# Tuning a nanobody against a DUF1697 protein

A loop proline, wedged against an isoleucine and a tryptophan of the starting nanobody, marked this site on the DUF1697 domain-containing protein from Zunongwangia. All structures and binding changes here were computed, and none was measured.

Target: MKTYIAILKGINVGGHKKIMMADLRKMLCEISYIGEVNTYIQSGNIVFKASEENTDVLENLIQQKIADHYGFEVSTIVLSKENLSSIIDSNPYAEEEIKRLHCCFFKTDPILENRQKLETFDASPDAFTVGNSCMYICCATERYSKSNINNSVAEKILKIECTTRNWKTCTKLLEMLENL

Starting nanobody: EVQLQASGGGFVQPGGSLRLSCAASGYTFSNGIMGWFRQAPGKEREFVSAIVTPGSSKTYYADSVKGRFTISRDNSKNTVYLQMNSLRAEDTATYYCAPAGRWDGNWKPSYFSYWGQGTQVTVSS

Computed backbone of the complex, before any changes:
């Protein structure tokens, strides 16, 4: 079995899409091909083993299981350990203050025209760089809520679903994968 | 309209020095990376150096120029510089500056946009 993360979009926010992490872990262990499920904090960061290697298939299995159990849709991004490690190693802002750093993960590949629009977007005084299926953010302050570049801006320009996590969460997930 | 103008090229003997400048108008360094590339006749455009903005100004260099070239910036002038020391004949090329909109751990010309005319550097005895 290989190791993966799953990140869930927009659960447990403002009283919407409530999912208990203990229930989530139990429910996901019922999926064929998925074993040993762990979670990190309430935002839907999942570390798991799977015998299925196609991440699109894993995304669909998790999304369907959640929809069947809770009755609502949750956009899910699955990354292998190797993909997450590559994303983390490629952050051009990695030496900046960690509280200023975020990563926005793309669920699908945007069309070229939309990616080019994002690549030229002026987010001053906040900084960002488009990576491989993600966008690295370095906020001018520690307040992500004040950033001119964020998950919603990326989704609007790219016309795809995105899910953003702070950098501390990204590095914690890789640490958990390495210890699984 | 975004314009980037590289300047400071010229003719120099081996072992000499030049300082290139890249001034931007209609663009701020919000994308976080400015790079220098060069292209010799009949060759592909190749990476020379890059500087990350904002913050600590982390710098990157191609192996062929490490220890000889230094990239720097002046945010008050919206300008990036390339100090080229100990120049060699193989450094002869047109030098271009451009912002990167994309980065994945590799320096590819396709990740950069708004290329200007460049500035010619000729190193010959």
């Amino acid at each position: 079995m290989k190791t993966y993360i799953a990140i869930l979009k927009g659960i447990n926010v403002g009283g919407h899409k409530k999912i208990m992490m203990a229930d989530l872990r139990k429910m996901l262990c019922e999926i064929s091909y998925i074993g040993e499920v762990n979670t990190y904090i309430q935002s839907g960061n999942i570390v798991f083993k799977a015998s299925e290697e196609n991440t699109d298939v894993l995304e669909n299995l998790i999304q369907q299981k959640i929809a069947d159990h809770y009755g609502f849709e949750v956009s899910t991004i699955v990354l292998s350990k190797e993909n997450l490690s590559s994303i983390i190693d490629s952050n051009p802002y990695a030496e900046e203050e960690i509280k200023r750093l975020h990563c926005c993960f793309f669920k699908t590949d945007p069309i070229l025209e939309n990616r080019q629009k994002l690549e030229t977007f002026d987010a001053s005084p906040d900084a960002f760089t488009v990576g491989n299926s993600c966008m690295y953010i370095c906020c001018a302050t520690e307040r992500y809520s004040k950033s001119n570049i964020n998950n919603s801006v990326a989704e609007k320009i790219l016309k795809i679903e995105c899910t953003t996590r702070n950098w501390k969460t990204c590095t914690k997930l890789l640490e958990m994968l390495e210890n699984l | 309209e975004v314009q980037l103008q590289a300047s400071g090229g010229g003719f120099v003997q081996p072992g000499g020095s030049l300082r290139l400048s890249c001034a931007a108008s209609g663009y701020t360094f919000s994308n976080g990376i400015m790079g220098w590339f060069r292209q010799a006749p009949g060759k592909e455009r190749e990476f020379v150096s890059a500087i990350v903005t904002p913050g600590s100004s982390k710098t990157y260099y191609a192996d062929s120029v490490k220890g000889r070239f230094t990239i720097s910036r002046d945010n008050s002038k919206n300008t990036v510089y390339l100090q080229m020391n100990s120049l060699r004949a193989e450094d002869t090329a047109t030098y271009y500056c451009a912002p990167a909109g994309r980065w994945d751990g590799n320096w590819k010309p396709s990740y950069f946009s708004y290329w200007g005319q460049g500035t010619q550097v000729t190193v010959s005895s």

Numbering runs sequentially along each chain, without an antibody scheme. Mutations are always in the binder, and each variant was compared with the template, the best design up to that point.

## CDR1 and CDR3 along the target's strands

S30R/N31Y/G55S ranked lower than the starting design. Arg30 formed a salt bridge with target Asp122, Tyr31 lay against target Thr120, and Ser55 hydrogen-bonded to target Glu96. These added contacts did not explain the drop.

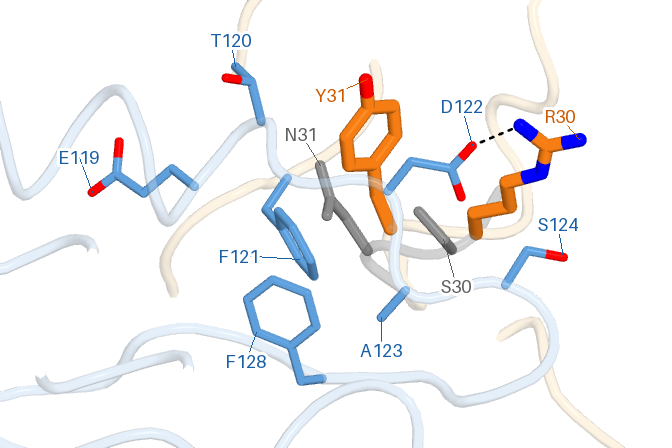
N31Y and S30R near target Thr120 and Asp122, with old side chains gray, new ones orange and target residues blue. Only one of the repeated predictions is pictured each time, with dashes for its possible hydrogen bonds; a bond that most other predictions lack is treated as absent in the text.

P54F/R102Y/Y111N ranked higher and became the template. Binder Arg102 had sat close to target Arg115, a like charge. Tyr102 instead rested against target Arg115, Gly131 and Asn132, hydrogen-bonding to the last. Phe54 kept proline's contact with target Ala127 and also reached Cys138, while binder position 111 made no lasting contact either way. Less repulsion and fuller packing were both plausible contributors.

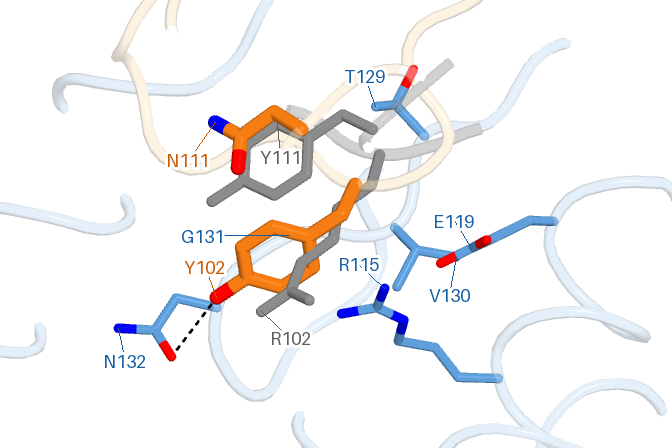
R102Y and Y111N, with target Arg115, Gly131 and Asn132.

G101Y/Y102L ranked far lower. In a shifted pose, Tyr101 took over the contacts with target Gly131 and Asn132, and Leu102 moved to target Ser90. Binder Trp103 lost its hydrogen bond to the target's Ser90 backbone and its contact with Pro92, suggesting that the rearranged loop had unseated it.

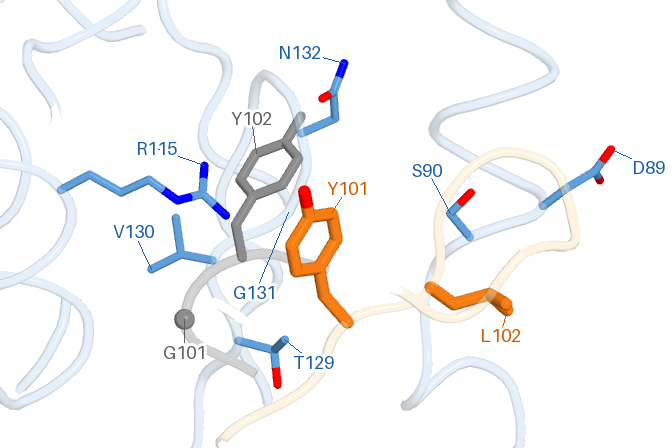
Y102L and G101Y near target Ser90, Gly131 and Asn132, with the old binder overlaid on the new pose.

G32L/I33L also fell far below the template. Neither leucine engaged the target steadily, and Ile33's contact with target Pro92 disappeared. Leucine matches isoleucine in size but branches differently, so shape may have mattered, as may the bulk added at position 32.

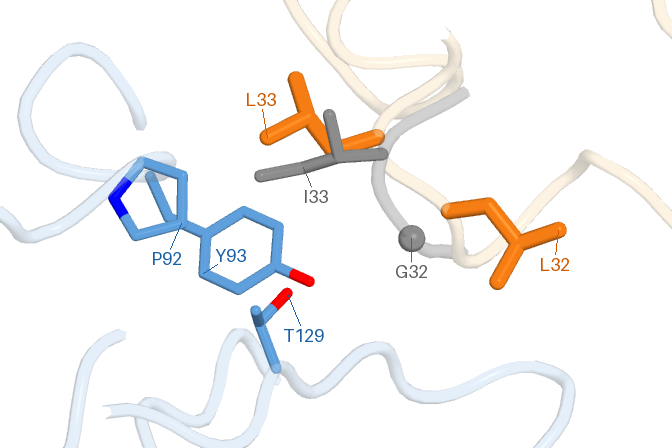
I33L and G32L near target Pro92, Tyr93 and Thr129.

## CDR2, the acidic loop and the CDR3 tip

With F54V/S56R/Y102D/D104M, the ranking dropped steeply. No reliable pose emerged, leaving only the old contacts as clues. The mutations removed the Phe54 and Tyr102 rings and Ser56's side-chain hydrogen bond to target Glu96, whereas Asp104 had only grazed the target.

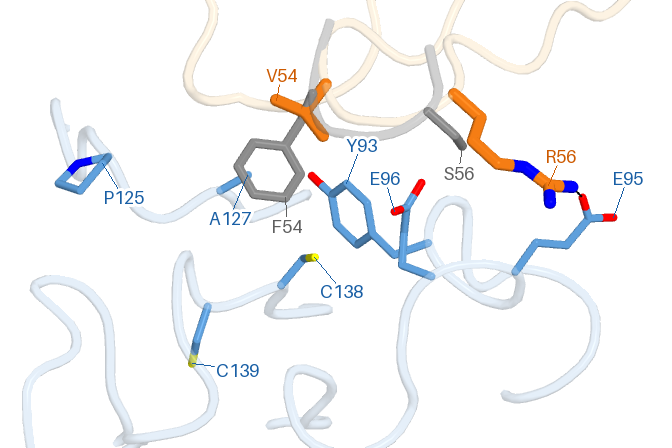
F54V and S56R, with target Glu96, Ala127 and Cys138.

G55K/W103V ranked much lower and could not be placed with confidence. Trp103 had packed against target Pro92 and Thr129 and hydrogen-bonded to the backbones of Ser90 and Val130. Valine lacks the indole's broad face and ring NH, a likely cost, although Lys55 may have contributed.

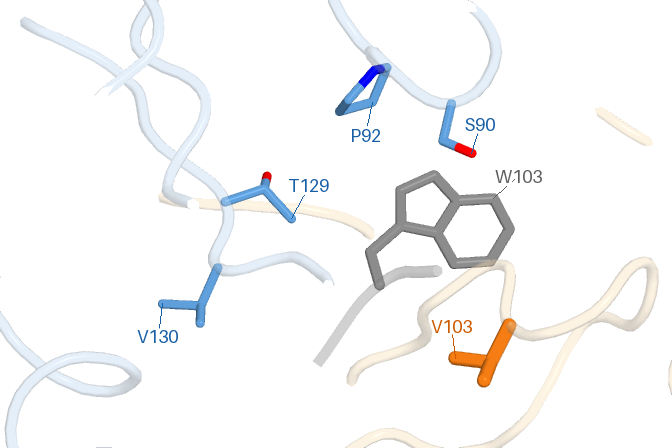
W103V overlaid on the earlier pose, near target Ser90, Pro92 and Val130.

S56D/G101D landed far lower too, again without a dependable pose. Ser56 had bonded to target Glu96, and Gly101 had brushed target Glu119. Each aspartate would therefore have faced another carboxylate, making repulsion a reasonable guess.

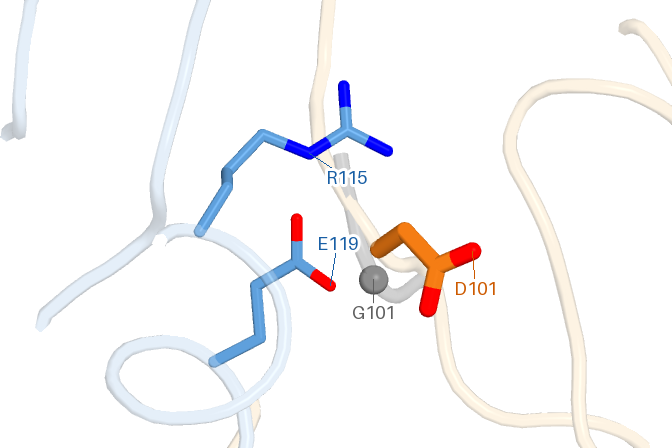
G101D overlaid on the earlier pose, near target Arg115 and Glu119.

F54L/G55I/K58L ranked lower. Leu54 lost target Cys138 and scarcely reached Ala127. Leu58 touched target Glu95 and Glu96 but could not replace lysine's salt bridge to Glu95, and binder Ser56 lost its backbone hydrogen bond. Ile55's new contact with target Ala140 apparently did not compensate.

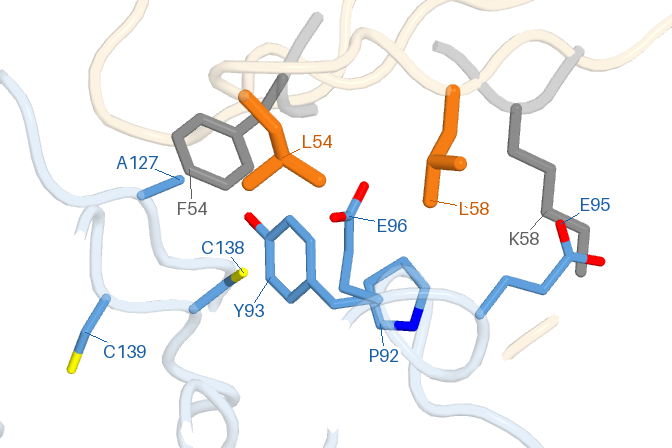
F54L and K58L near target Glu95, Ala127 and Cys138.

V52I/S56K ranked higher and was carried forward. Ile52, one carbon larger than valine, reached target Pro92 as well as Tyr93. Lys56 gave up serine's side-chain bond to target Glu96 but kept the backbone one, and bonded to the backbone of target Glu95. Its positive charge probably suited this acidic loop. Elsewhere, binder Thr28 and Gly32 gained hydrogen bonds to target Asp122 and Phe128, respectively.

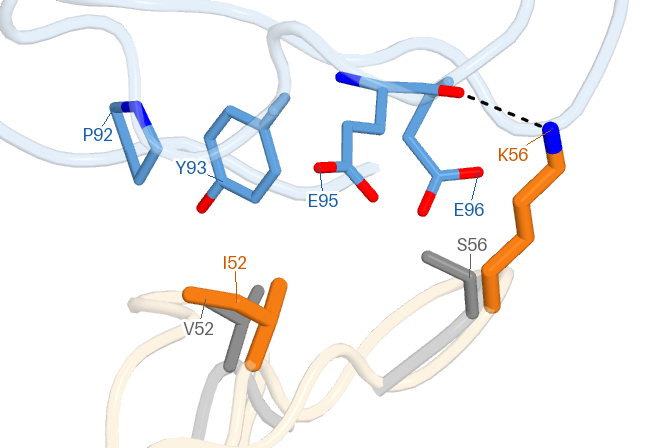
S56K and V52I near target Pro92, Tyr93, Glu95 and Glu96.

Adding G55S/S57R sent the ranking far lower. Ser55 hydrogen-bonded to target Glu96, but Arg57 found no stable partner. The bonds from binder Lys56 to target Glu95 and from binder Gly32 to target Phe128 were lost. Glycine's flexibility may have been needed to shape CDR2.

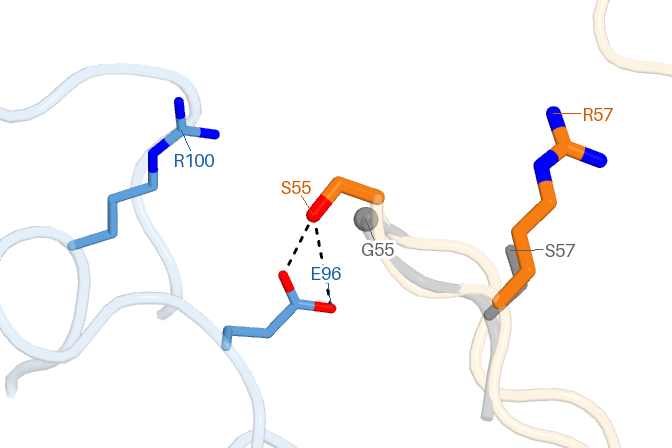
G55S and S57R, with target Glu96 and Arg100.

## Around target Glu119 and Glu96

G32K/A100I/G101N/Y114R ranked higher, giving a new template. Asn101 packed against target Glu119, which glycine had only skimmed. Ile100 and Arg114 made glancing contacts, and Lys32 lost the backbone bond to target Phe128. As the pose shifted, binder Thr28 and Ser30 lost hydrogen bonds, while binder Asn31 engaged target Ser124 and the Asp126 backbone, and binder Ile33 reached target Tyr93. The gain could not be assigned to one mutation.

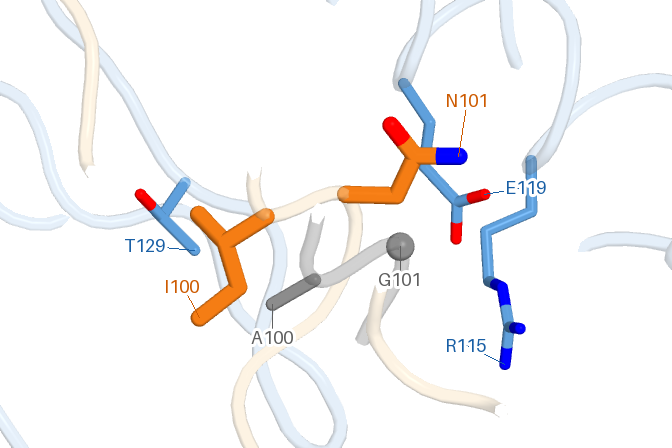
G101N and A100I near target Arg115, Glu119 and Thr129.

K56Y/S57Y/N101R came out far lower. Arg101 formed a salt bridge with target Glu119 but also approached the positive Arg115 beside it. Tyr56 lost lysine's hydrogen bonds to the acidic loop, Tyr57 made no lasting contact, and binder Phe54 and Tyr102 each lost some of their earlier packing.

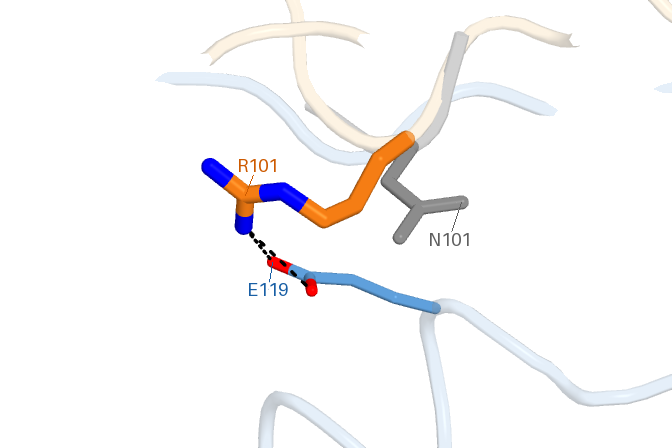
N101R beside target Glu119.

T28Y/G55K ranked far below the template. Tyr28, like threonine, hardly met target Ser124, while Lys55 pressed against target Arg100. That pairing of positive charges may have driven the accompanying pose shift, in which binder Ile33 and Phe54 both left target Tyr93.

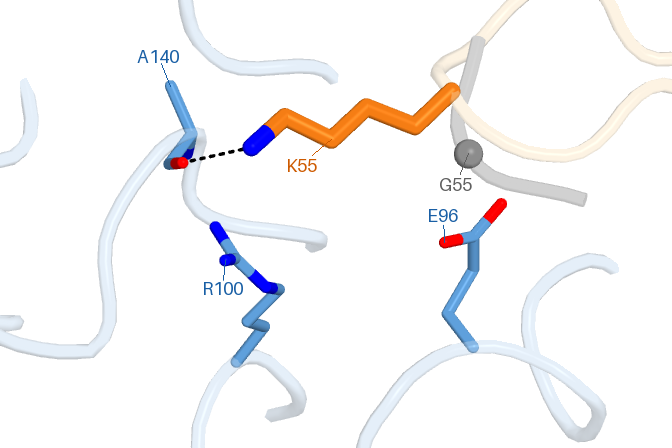
G55K near target Glu96, Arg100 and Ala140.

For F54W/G55N/Y102R/W103M, the ranking was much lower and the pose uncertain. The variant enlarged a ring already nestled among target Tyr93, Glu96, Ala127 and Cys138, removed the Tyr102 and Trp103 rings, and restored the arginine that had faced target Arg115. Any of these, or losing Gly55, could have hurt.

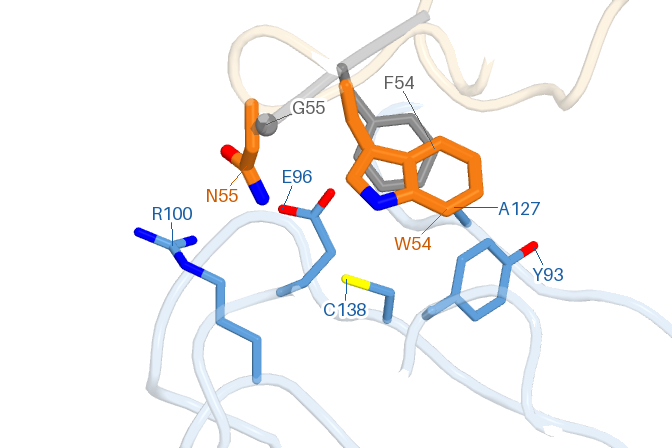
F54W and G55N overlaid on the earlier pose, near target Tyr93, Glu96 and Cys138.

S57T/N101R ranked far lower. Arg101 again paired with target Glu119 at the price of nearing Arg115. Thr57 had no steady partner, and binder Lys56 lost its bond to the target's Glu95 backbone. Repulsion may have outweighed the salt bridge, but both Arg101 variants also replaced Ser57, so the cause stayed open.

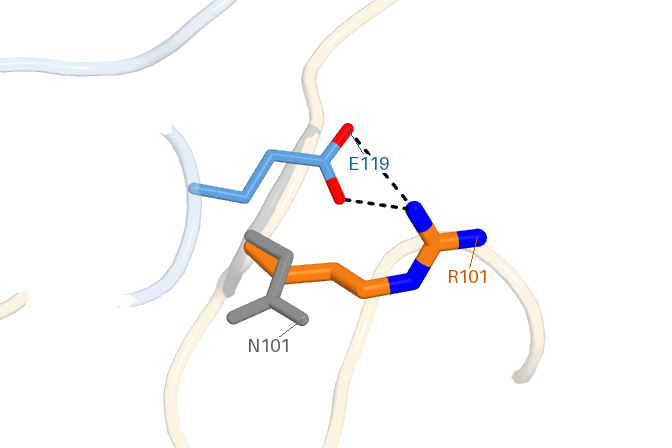
N101R with target Glu119.

## What this target wants from a binder

The best design combined P54F/R102Y/Y111N, V52I/S56K and G32K/A100I/G101N/Y114R. It ranked far higher than the start, with a confidently predicted interface.

Final nanobody: EVQLQASGGGFVQPGGSLRLSCAASGYTFSNKIMGWFRQAPGKEREFVSAIITFGKSKTYYADSVKGRFTISRDNSKNTVYLQMNSLRAEDTATYYCAPINYWDGNWKPSNFSRWGQGTQVTVSS

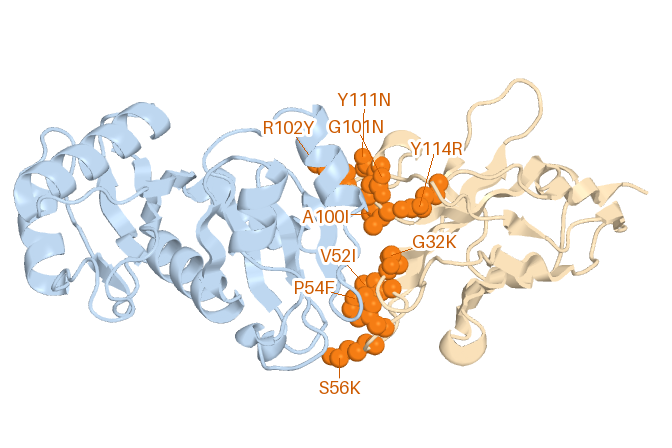
The final complex, with the target pale blue, the binder pale orange and side chains that differ from the start as orange spheres.

The predictions favored an aromatic core in the binder: Trp103 against target Ser90, Pro92 and Val130, Tyr102 beside target Arg115, and Phe54 over target Ala127 and Cys138. Isoleucines at binder positions 33 and 52 suited the target's Pro92 and Tyr93 patch. Lysines at 56 and 58 complemented the acidic loop, and neutral asparagines at 31 and 101 met target Ser124 and Glu119, respectively.

They disfavored losing those rings, placing like charges together, replacing binder Gly55 or Ser57, and putting a charged or aromatic residue at binder position 101. Because no mutation was tested alone, each preference remained an inference from combinations.